Antibody design against a Methylococcaceae STAS/SEC14 domain protein

This site posed a problem of mixed chemistry: a binder had to cover tryptophan, phenylalanine and methionine side chains while accommodating the charged residues around them, many on loops. The target was a STAS/SEC14 domain-containing protein from Methylococcaceae, possibly one domain of it, and the binder was an antibody Fv. Nothing was measured; all structures and outcomes were computed predictions.

Target sequence: MSYQLIKSFDSESWIKLSGKLTVHDFQELQSLAKLSLERFGQFRLLVELDGFQGWSREPGWEDSFFIEEDGNQISRIAFIGDEHWKDDVYMFTGKPMRKTAIEFFSQEQFVQAKAWLSEKNAHSIFLE

Starting design: VH: QVQLVQSGAEVKKPGASVKVSCKASGYTFKNVLFHWVRQAPGQGLEWMGRIHLRFGFTKYAPRLQDRVTMTRDTSTSTVYMELSSLRSEDTAVYYCARGGFLSISENEYWGQGTTVTVSS VL: DVVMTQSPLSLPVTLGQPASISCKSSQSLLSYSGYNRLNWFQQRPGQSPRRLIYEASDRASGVPDRFSGSGSGTDFTLKISRVEAEDVGVYYCMQSLGNPWTFGQGTRLEIK

Computed backbone of the complex, before any changes:
């Protein structure tokens, strides 16, 4: 497996990615998110990149995934890892095009990432 | 089978703009990158930039970034490249190419090319 | 910009004989994933380019096994074990690590 579920509580899960992420393992992670959204109506995810080597070379990455269609219901995703993964992670998740708050933190910023993930969106809800 | 069909040849005057289209006919996935590459007569290949079909992220070659704009229409699986302030040295065949996500797919498709001629 | 230098620029080859093309980059092309971001393209006369090799050594789908790529870091080689008439064209290496992506000058392969 290219992922390990570290912790799951309420609508929040922590996972660790190691080696190359596979299409199969990513589909399993999407199923986890889908179940949390069905059960709690929201989902928050912490992803630690630990010995991460990117994505596997296999067919299926071009397919439409659950996260592309329903992933906007995910409240926050915090990534923690070496800075050189940041641009690829933002491209993979579609950060600029999503309502989901997606942020990348360095490994030195683990405490900040956890705190950020636990924030309610202190919405700049400007009711117009 | 995916096939990329580009718009027809263009003749432009210096200072004008050109917009070339590239449509994926047949089935195509939206989570893919499209690239634009040009080739001046008798010359090699020059990468101009890329755009993500679904998300619209762009990255342009730095020497063209002030003159090039890439856009897409996700609903028709079409990408566009617009080059402004045309010069004679912009005379070239312009190719679009579809690559895999993050360049990890082994499949790649190329359009037939669009000849753009810039002359007085 | 990463400069890609090919040699030779002109390569006449006898049908059925091997061919070899060198590509050198001004910077290492090894990514953090351990892949060499080096590609080889073929352009037959009057046609669009076609990718032959990606990640320095992996053949693209539908590419004959007489084509092989090797090398790492800054030095790369494309080999054709037995040149066929359909192999006539221009061959380009391209790096996909740095911005902008850059091509070598091209190597014209011709049958003697």
């Amino acid at each position: 497996m290219s992922y390990q579920l570290i912790k799951s509580f309420d609508s929040e899960s922590w996972i660790k990615l190691s080696g190359k992420l596979t299409v199969h393992d990513f589909q399993e992670l999407q199923s986890l998110a889908k179940l949390s959204l069905e059960r709690f109506g929201q989902f928050r995810l912490l992803v630690e990149l630990d010995g991460f080597q990117g994505w596997s070379r296999e067919p299926g990455w071009e397919d439409s995934f659950f996260i592309e269609e329903d992933g906007n219901q995910i409240s926050r995703i915090a990534f923690i890892g070496d800075e050189h993964w940041k641009d690829d992670v933002y491209m993979f998740t579609g950060k600029p095009m999503r309502k989901t708050a997606i942020e990348f933190f360095s490994q030195e910023q683990f405490v900040q990432a956890k705190a950020w993930l636990s924030e309610k969106n202190a919405h700049s809800i400007f009711l117009e | 089978q995916v096939q990329l069909v580009q718009s027809g040849a263009e003749v432009k005057k210096p200072g004008a703009s050109v917009k070339v289209s590239c449509k994926a006919s047949g089935y195509t996935f939206k989570n893919v990158l499209f690239h634009w590459v040009r080739q001046a007569p008798g010359q090699g290949l020059e990468w101009m930039g890329r755009i993500h079909l679904r998300f619209g992220f762009t990255k342009y070659a730095p020497r063209l970034q002030d003159r090039v704009t890439m856009t897409r229409d996700t609903s028709t699986s079409t990408v566009y490249m617009e080059l402004s302030s045309l010069r004679s040295e912009d005379t070239a065949v312009y190719y679009c190419a579809r690559g895999g996500f993050l360049s990890i797919s082994e499949n790649e498709y190329w359009g037939q090319g669009t000849t753009v001629t810039v002359s007085s | 910009d990463v400069v890609m230098t090919q040699s030779p620029l002109s390569l006449p080859v006898t049908l059925g004989q091997p061919a070899s093309i060198s590509c050198k980059s001004s910077q290492s092309l090894l990514s953090y994933s351990g892949y060499n971001r080096l590609n080889w393209f073929q352009q037959r006369p009057g046609q669009s380019p076609r990718r032959l090799i990606y990640e320095a050594s992996d053949r693209a789908s539908g590419v004959p096994d007489r084509f092989s790529g090797s090398g790492s870091g800054t030095d790369f080689t494309l080999k054709i074990s037995r040149v066929e008439a359909e192999d006539v064209g221009v061959y380009y290496c391209m790096q996909s690590l740095g911005n902008p992506w850059t091509f070598g000058q091209g190597t014209r392969l011709e049958i003697k």

Residues were numbered sequentially along each chain, without an antibody numbering scheme.

1. With light-chain Y to H at position 32, Y to Q at 35 and E to Y at 55, predicted binding was impaired. Originally the tyrosines lay against target H84, K20 and R57, and the glutamate paired with that arginine. The variant could not be placed reliably, so the lost charge pair was only a possible cause.

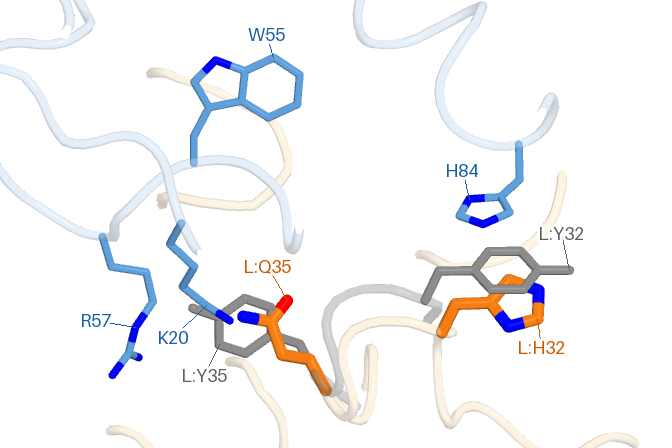
Light-chain Y to H at 32 and Y to Q at 35, overlaid on the earlier pose, with old side chains gray, new ones orange and target K20, R57 and H84 blue. Only one of the repeated predictions is pictured each time, with dashes for its possible hydrogen bonds; the text goes by what most predictions agree on, which may be fewer bonds.

2. The variant with heavy-chain F to H at position 29 and F to Y at 57, plus light-chain Y to T at 32, was predicted to bind less tightly than the start. Heavy-chain F29 had rested on target E62 and D63, and heavy-chain F57 on target M91, G94 and P96. More polar rings may have fitted poorly, but no dependable structure showed this.

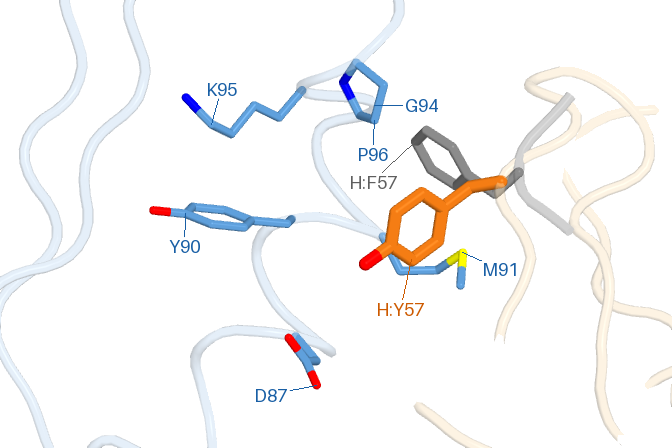
Heavy-chain F to Y at 57, beside target M91, G94 and P96.

3. Heavy-chain R to L at position 50 and R to H at 54, with light-chain Y to Q at 35, hindered modelled binding. Heavy-chain R54 had formed a salt bridge with target E68. Histidine, shorter and mostly neutral, was unlikely to keep it, although the new contacts were unresolved.

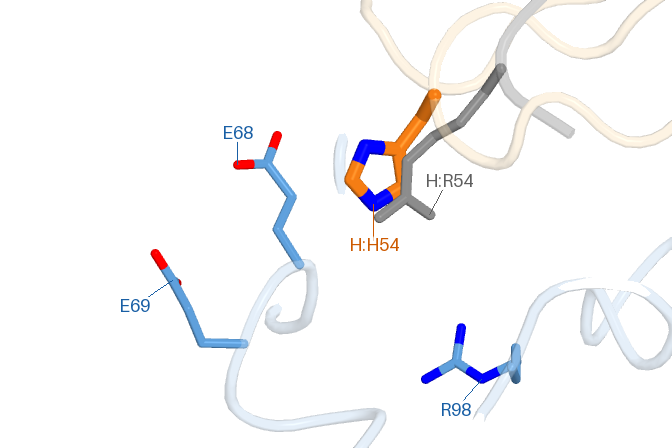
Heavy-chain R to H at 54, near target E68, E69 and R98.

4. After heavy-chain F to T at position 57, F to P at 101 and I to L at 104, the predicted grip loosened. Heavy-chain F101 had covered target M91 and F92, and heavy-chain I104 had met target W55. The new pose was uncertain; proline may have removed packing or bent the loop.

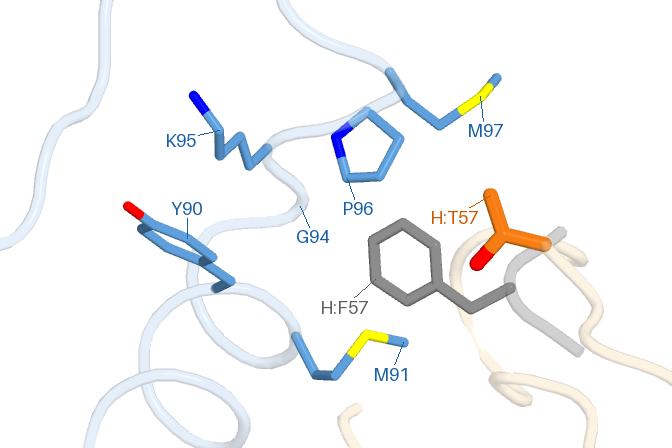
Heavy-chain F to T at 57, with target M91, P96 and M97.

5. Combining heavy-chain F to I at position 55 and F to Y at 57 with light-chain S to T at 33 was harmful to computed binding. Heavy-chain F55 had lain against target T93, G94 and M97, which a branched side chain might cover less well than a ring. No trustworthy pose emerged.

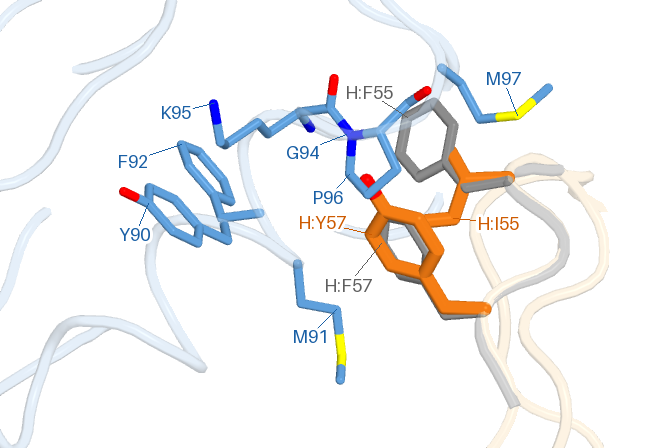
Heavy-chain F to I at 55 and F to Y at 57, overlaid on the earlier pose near target G94 and M97.

6. Under heavy-chain R to Y at position 54 and I to P at 104, plus light-chain D to Y at 58, expected binding was impaired. The arginine had paired with target E68 and the aspartate with target R57. Neutral tyrosines could replace neither salt bridge, a plausible cost, though their placement was unclear.

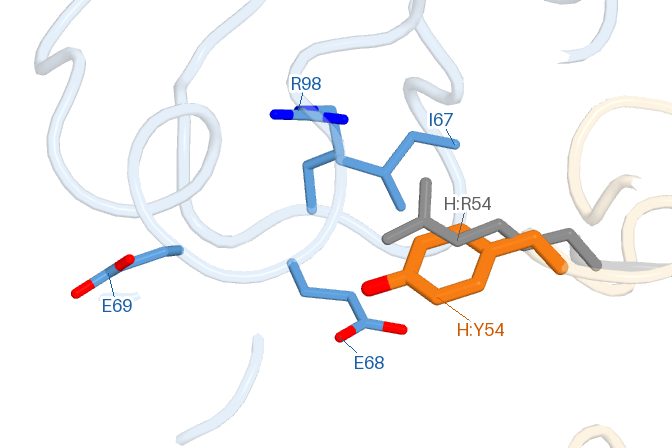
Heavy-chain R to Y at 54, near target E68 and E69.

7. The variant with heavy-chain F to S at position 57 and light-chain Y to H at 32 was modelled as binding less tightly than the start. The original rings had met target M91, G94 and P96, and target H84, respectively. Smaller replacements may have offered too little packing in this background, but their contacts could not be established.

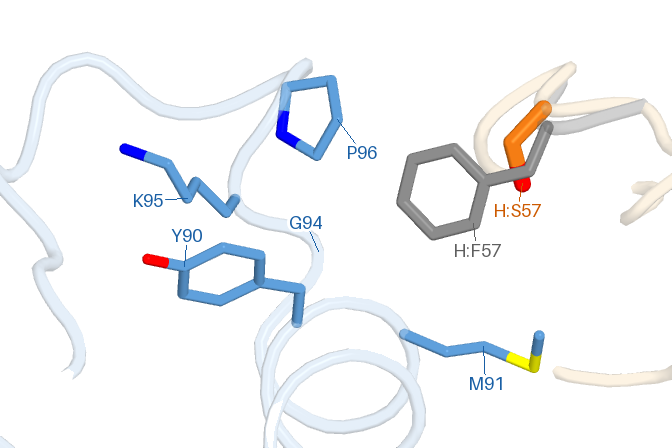
Heavy-chain F to S at 57, overlaid on the earlier pose beside target M91 and P96.

8. Light-chain Y to G at position 32, S to Y at 33 and D to E at 58 hindered predicted binding. Light-chain S33 had hydrogen-bonded to target K20 and the backbone of target Q53. A bulky tyrosine might have disturbed that close approach, though no reliable pose confirmed it.

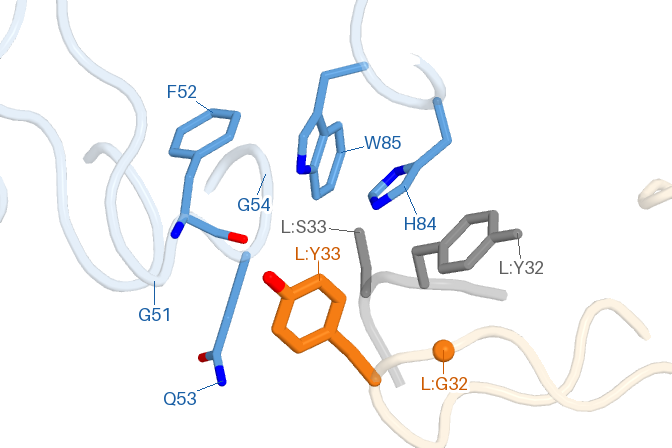
Light-chain Y to G at 32 and S to Y at 33, overlaid on the earlier pose near target Q53 and H84.

9. With heavy-chain K to G at position 30 and F to L at 57, plus light-chain Y to H at 32, the modelled grip loosened. The lysine had only grazed target E62, whereas both rings had packed against the target. The variant's position was too uncertain to explain the loss, and the start remained the best design so far.

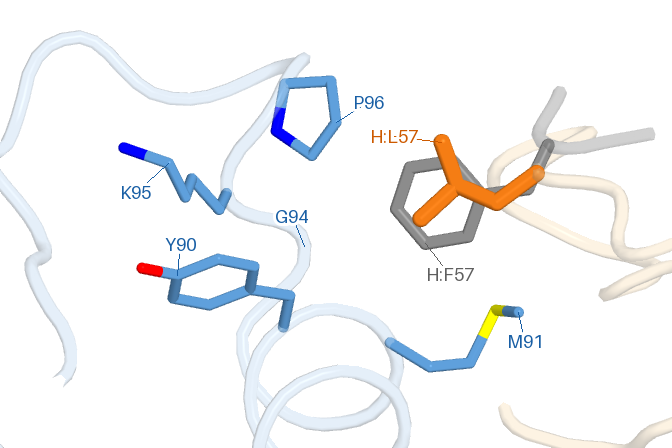
Heavy-chain F to L at 57, beside target M91, G94 and P96.

10. Heavy-chain H to Y at position 52, with light-chain Y to H at 32 and N to S at 99, was beneficial for predicted binding. The new tyrosine packed against target M91, which the old histidine had only brushed; aromatic rings generally suit methionine. Light-chain H32 reached target W85 as well as H84, while light-chain position 99 still lacked stable contact. Elsewhere, heavy-chain N31 gained a hydrogen bond to the backbone of target E62, and heavy-chain S105 lost its bond to that residue. All three substitutions were carried forward, their separate contributions unknown.

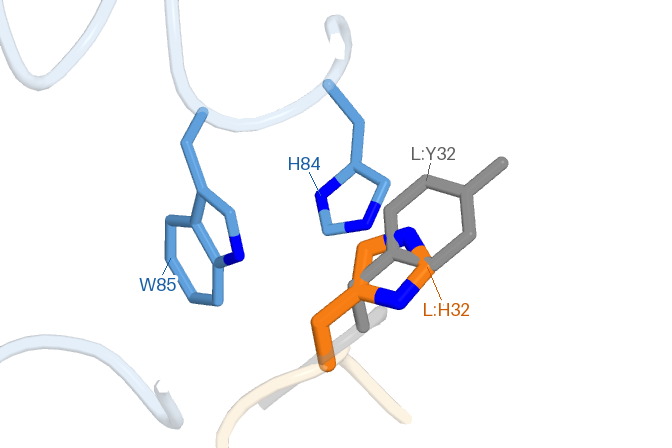
Light-chain Y to H at 32, beside target H84 and W85.

11. With heavy-chain R to K at position 50 and F to Y at 101, plus light-chain Y to F at 35, computed binding was severely impaired. Heavy-chain F101 had sat among target W55, W61, E62 and F92. Burying a hydroxyl there might have been costly, but the variant had no credible pose.

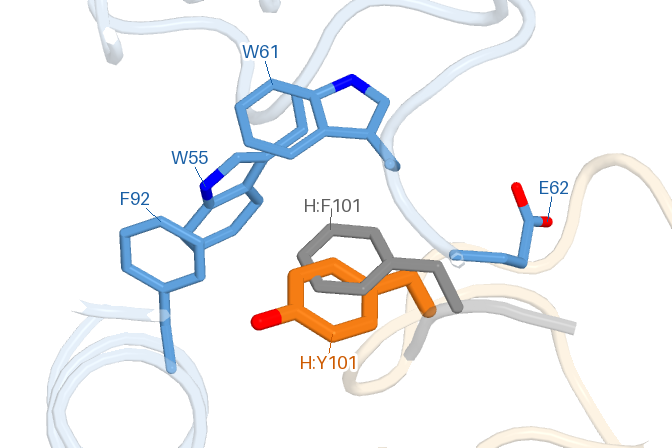
Heavy-chain F to Y at 101, among target W55, W61, E62 and F92.

12. The variant with heavy-chain F to N at position 55 and F to S at 57, plus light-chain S to H at 33, was predicted to bind far less tightly than design 10. Both phenylalanines had covered target G94 and M97. Losing both rings, or crowding target Q53 with histidine, could have been responsible; the new contacts were unresolved.

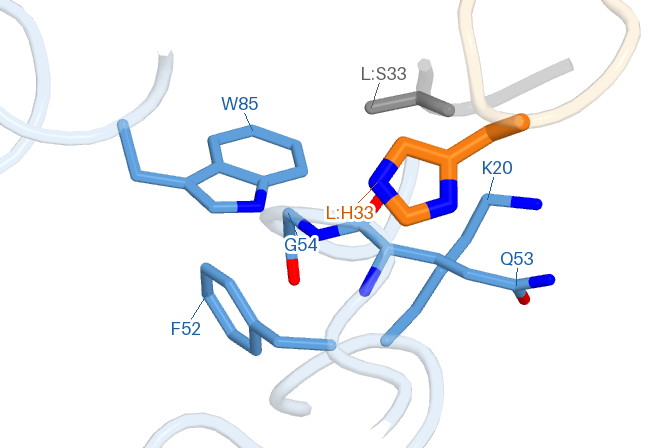
Light-chain S to H at 33, overlaid on the earlier pose near target K20 and Q53.

13. Heavy-chain R to F at position 50, R to I at 54 and F to M at 101 greatly hindered modelled binding. These substitutions removed the charge paired with target E68 and the ring lying against target W55, W61 and F92. Without a dependable pose, neither could be singled out.

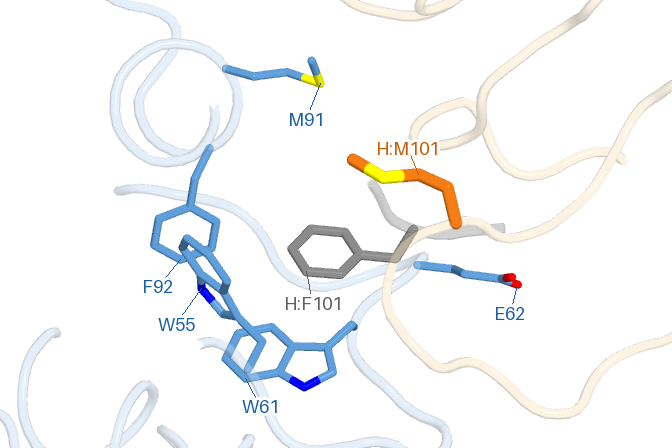
Heavy-chain F to M at 101, overlaid on the earlier pose among target W55, W61 and F92.

14. After heavy-chain F to S at position 57 and I to L at 104, the predicted grip tightened. Serine gave up the ring's packing and merely skimmed target G94, K95 and M97, while leucine met target R57 as isoleucine had. Heavy-chain N31 and R54 gained contact with target F66, and heavy-chain L33 with target M91, suggesting that the loops had resettled, although some other contacts disappeared. The same serine had featured in losing designs 7 and 12, so its effect probably depended on the surrounding sequence. Both substitutions were kept.

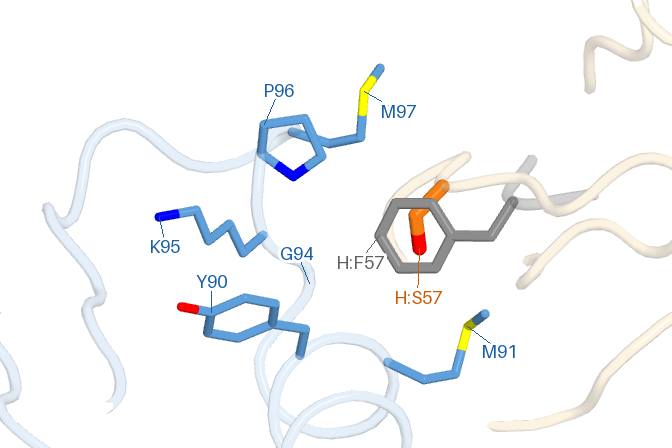
Heavy-chain F to S at 57, with target G94, K95 and M97.

15. Heavy-chain F to Y at position 29, F to I at 101 and S to G at 103 together benefited computed binding. Isoleucine met target M91 and F92, where phenylalanine had by then met only F92, perhaps reflecting a better nonpolar fit. The other two positions kept their contacts. Heavy-chain R54 regained its salt bridge with target E68, and heavy-chain S105 its hydrogen bond to target E62. This became the best design so far.

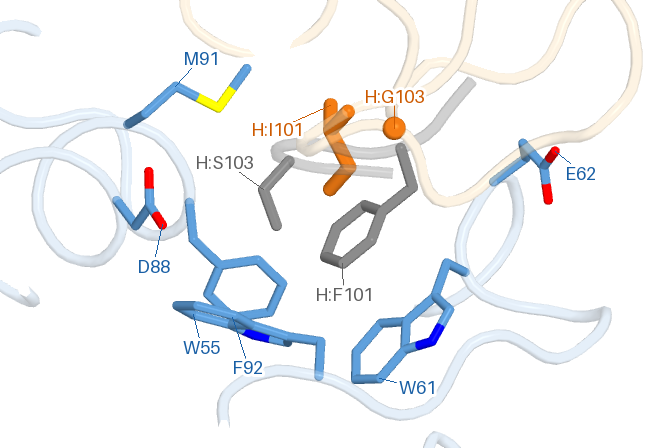
Heavy-chain F to I at 101 and S to G at 103, near target W55, M91 and F92.

16. With heavy-chain L to Y at position 53 and E to P at 106, plus light-chain P to T at 100, predicted binding improved. None of these positions touched the target consistently before or after. Heavy-chain K30 gained a salt bridge with target E69, and heavy-chain R54 a hydrogen bond to the backbone of target S64, possibly through altered loop shapes. All three substitutions were retained.

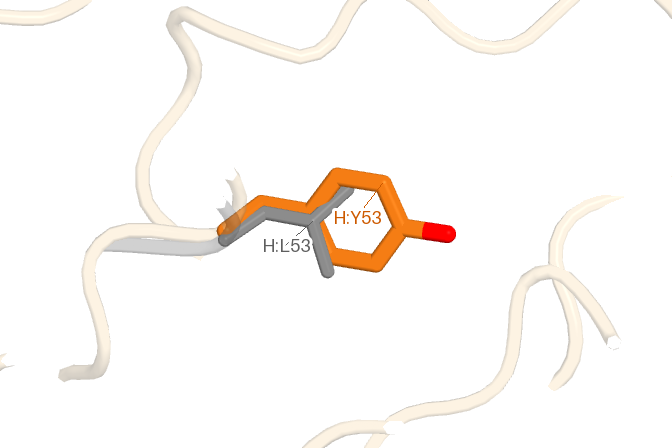
Heavy-chain L to Y at 53, with no target residue close enough to draw.

Design 16 was the best overall, with a confidently modelled interface and far better predicted binding than the start.

Final design: VH: QVQLVQSGAEVKKPGASVKVSCKASGYTYKNVLFHWVRQAPGQGLEWMGRIYYRFGSTKYAPRLQDRVTMTRDTSTSTVYMELSSLRSEDTAVYYCARGGILGLSPNEYWGQGTTVTVSS VL: DVVMTQSPLSLPVTLGQPASISCKSSQSLLSHSGYNRLNWFQQRPGQSPRRLIYEASDRASGVPDRFSGSGSGTDFTLKISRVEAEDVGVYYCMQSLGSTWTFGQGTRLEIK

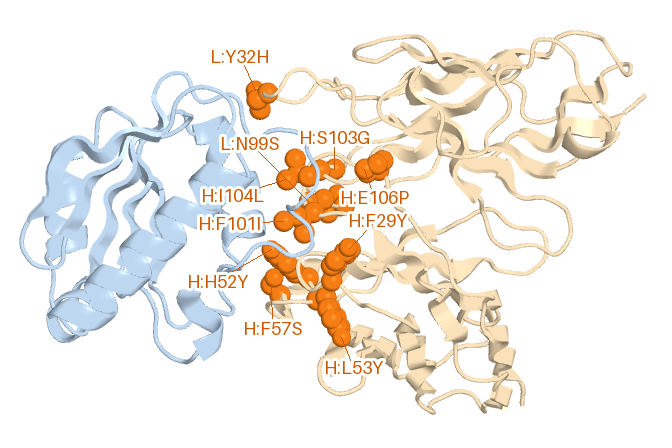
The final complex, with the target pale blue, the binder pale orange and side chains differing from the start as orange spheres.

The predictions favored a nonpolar center over target W55, W61, M91 and F92, supplied by aromatic heavy-chain Y52 and aliphatic heavy-chain I101, L102 and L104. Heavy-chain F55 provided a ring against target F66, T93, G94 and R98, while a small serine sufficed at heavy-chain position 57. Light-chain H32 offered a polar ring to target H84 and W85.

Around that center, they favored complementary charges: heavy-chain K30 and R54 opposite target E69, heavy-chain R98 opposite target E62, and light-chain D58 opposite target R57. Small polar residues supplied hydrogen bonds, with heavy-chain N31 and S105 along the target loop from W61 to S64, and light-chain S33 at target K20 and Q53.

They disfavored designs that removed the charge of heavy-chain R54 or the ring of heavy-chain F55, enlarged light-chain S33, replaced heavy-chain R50 or light-chain Y35, E55 or D58, or put proline, tyrosine or methionine at heavy-chain position 101. Because substitutions always came in groups, these cautions applied to combinations and established no single residue as the cause.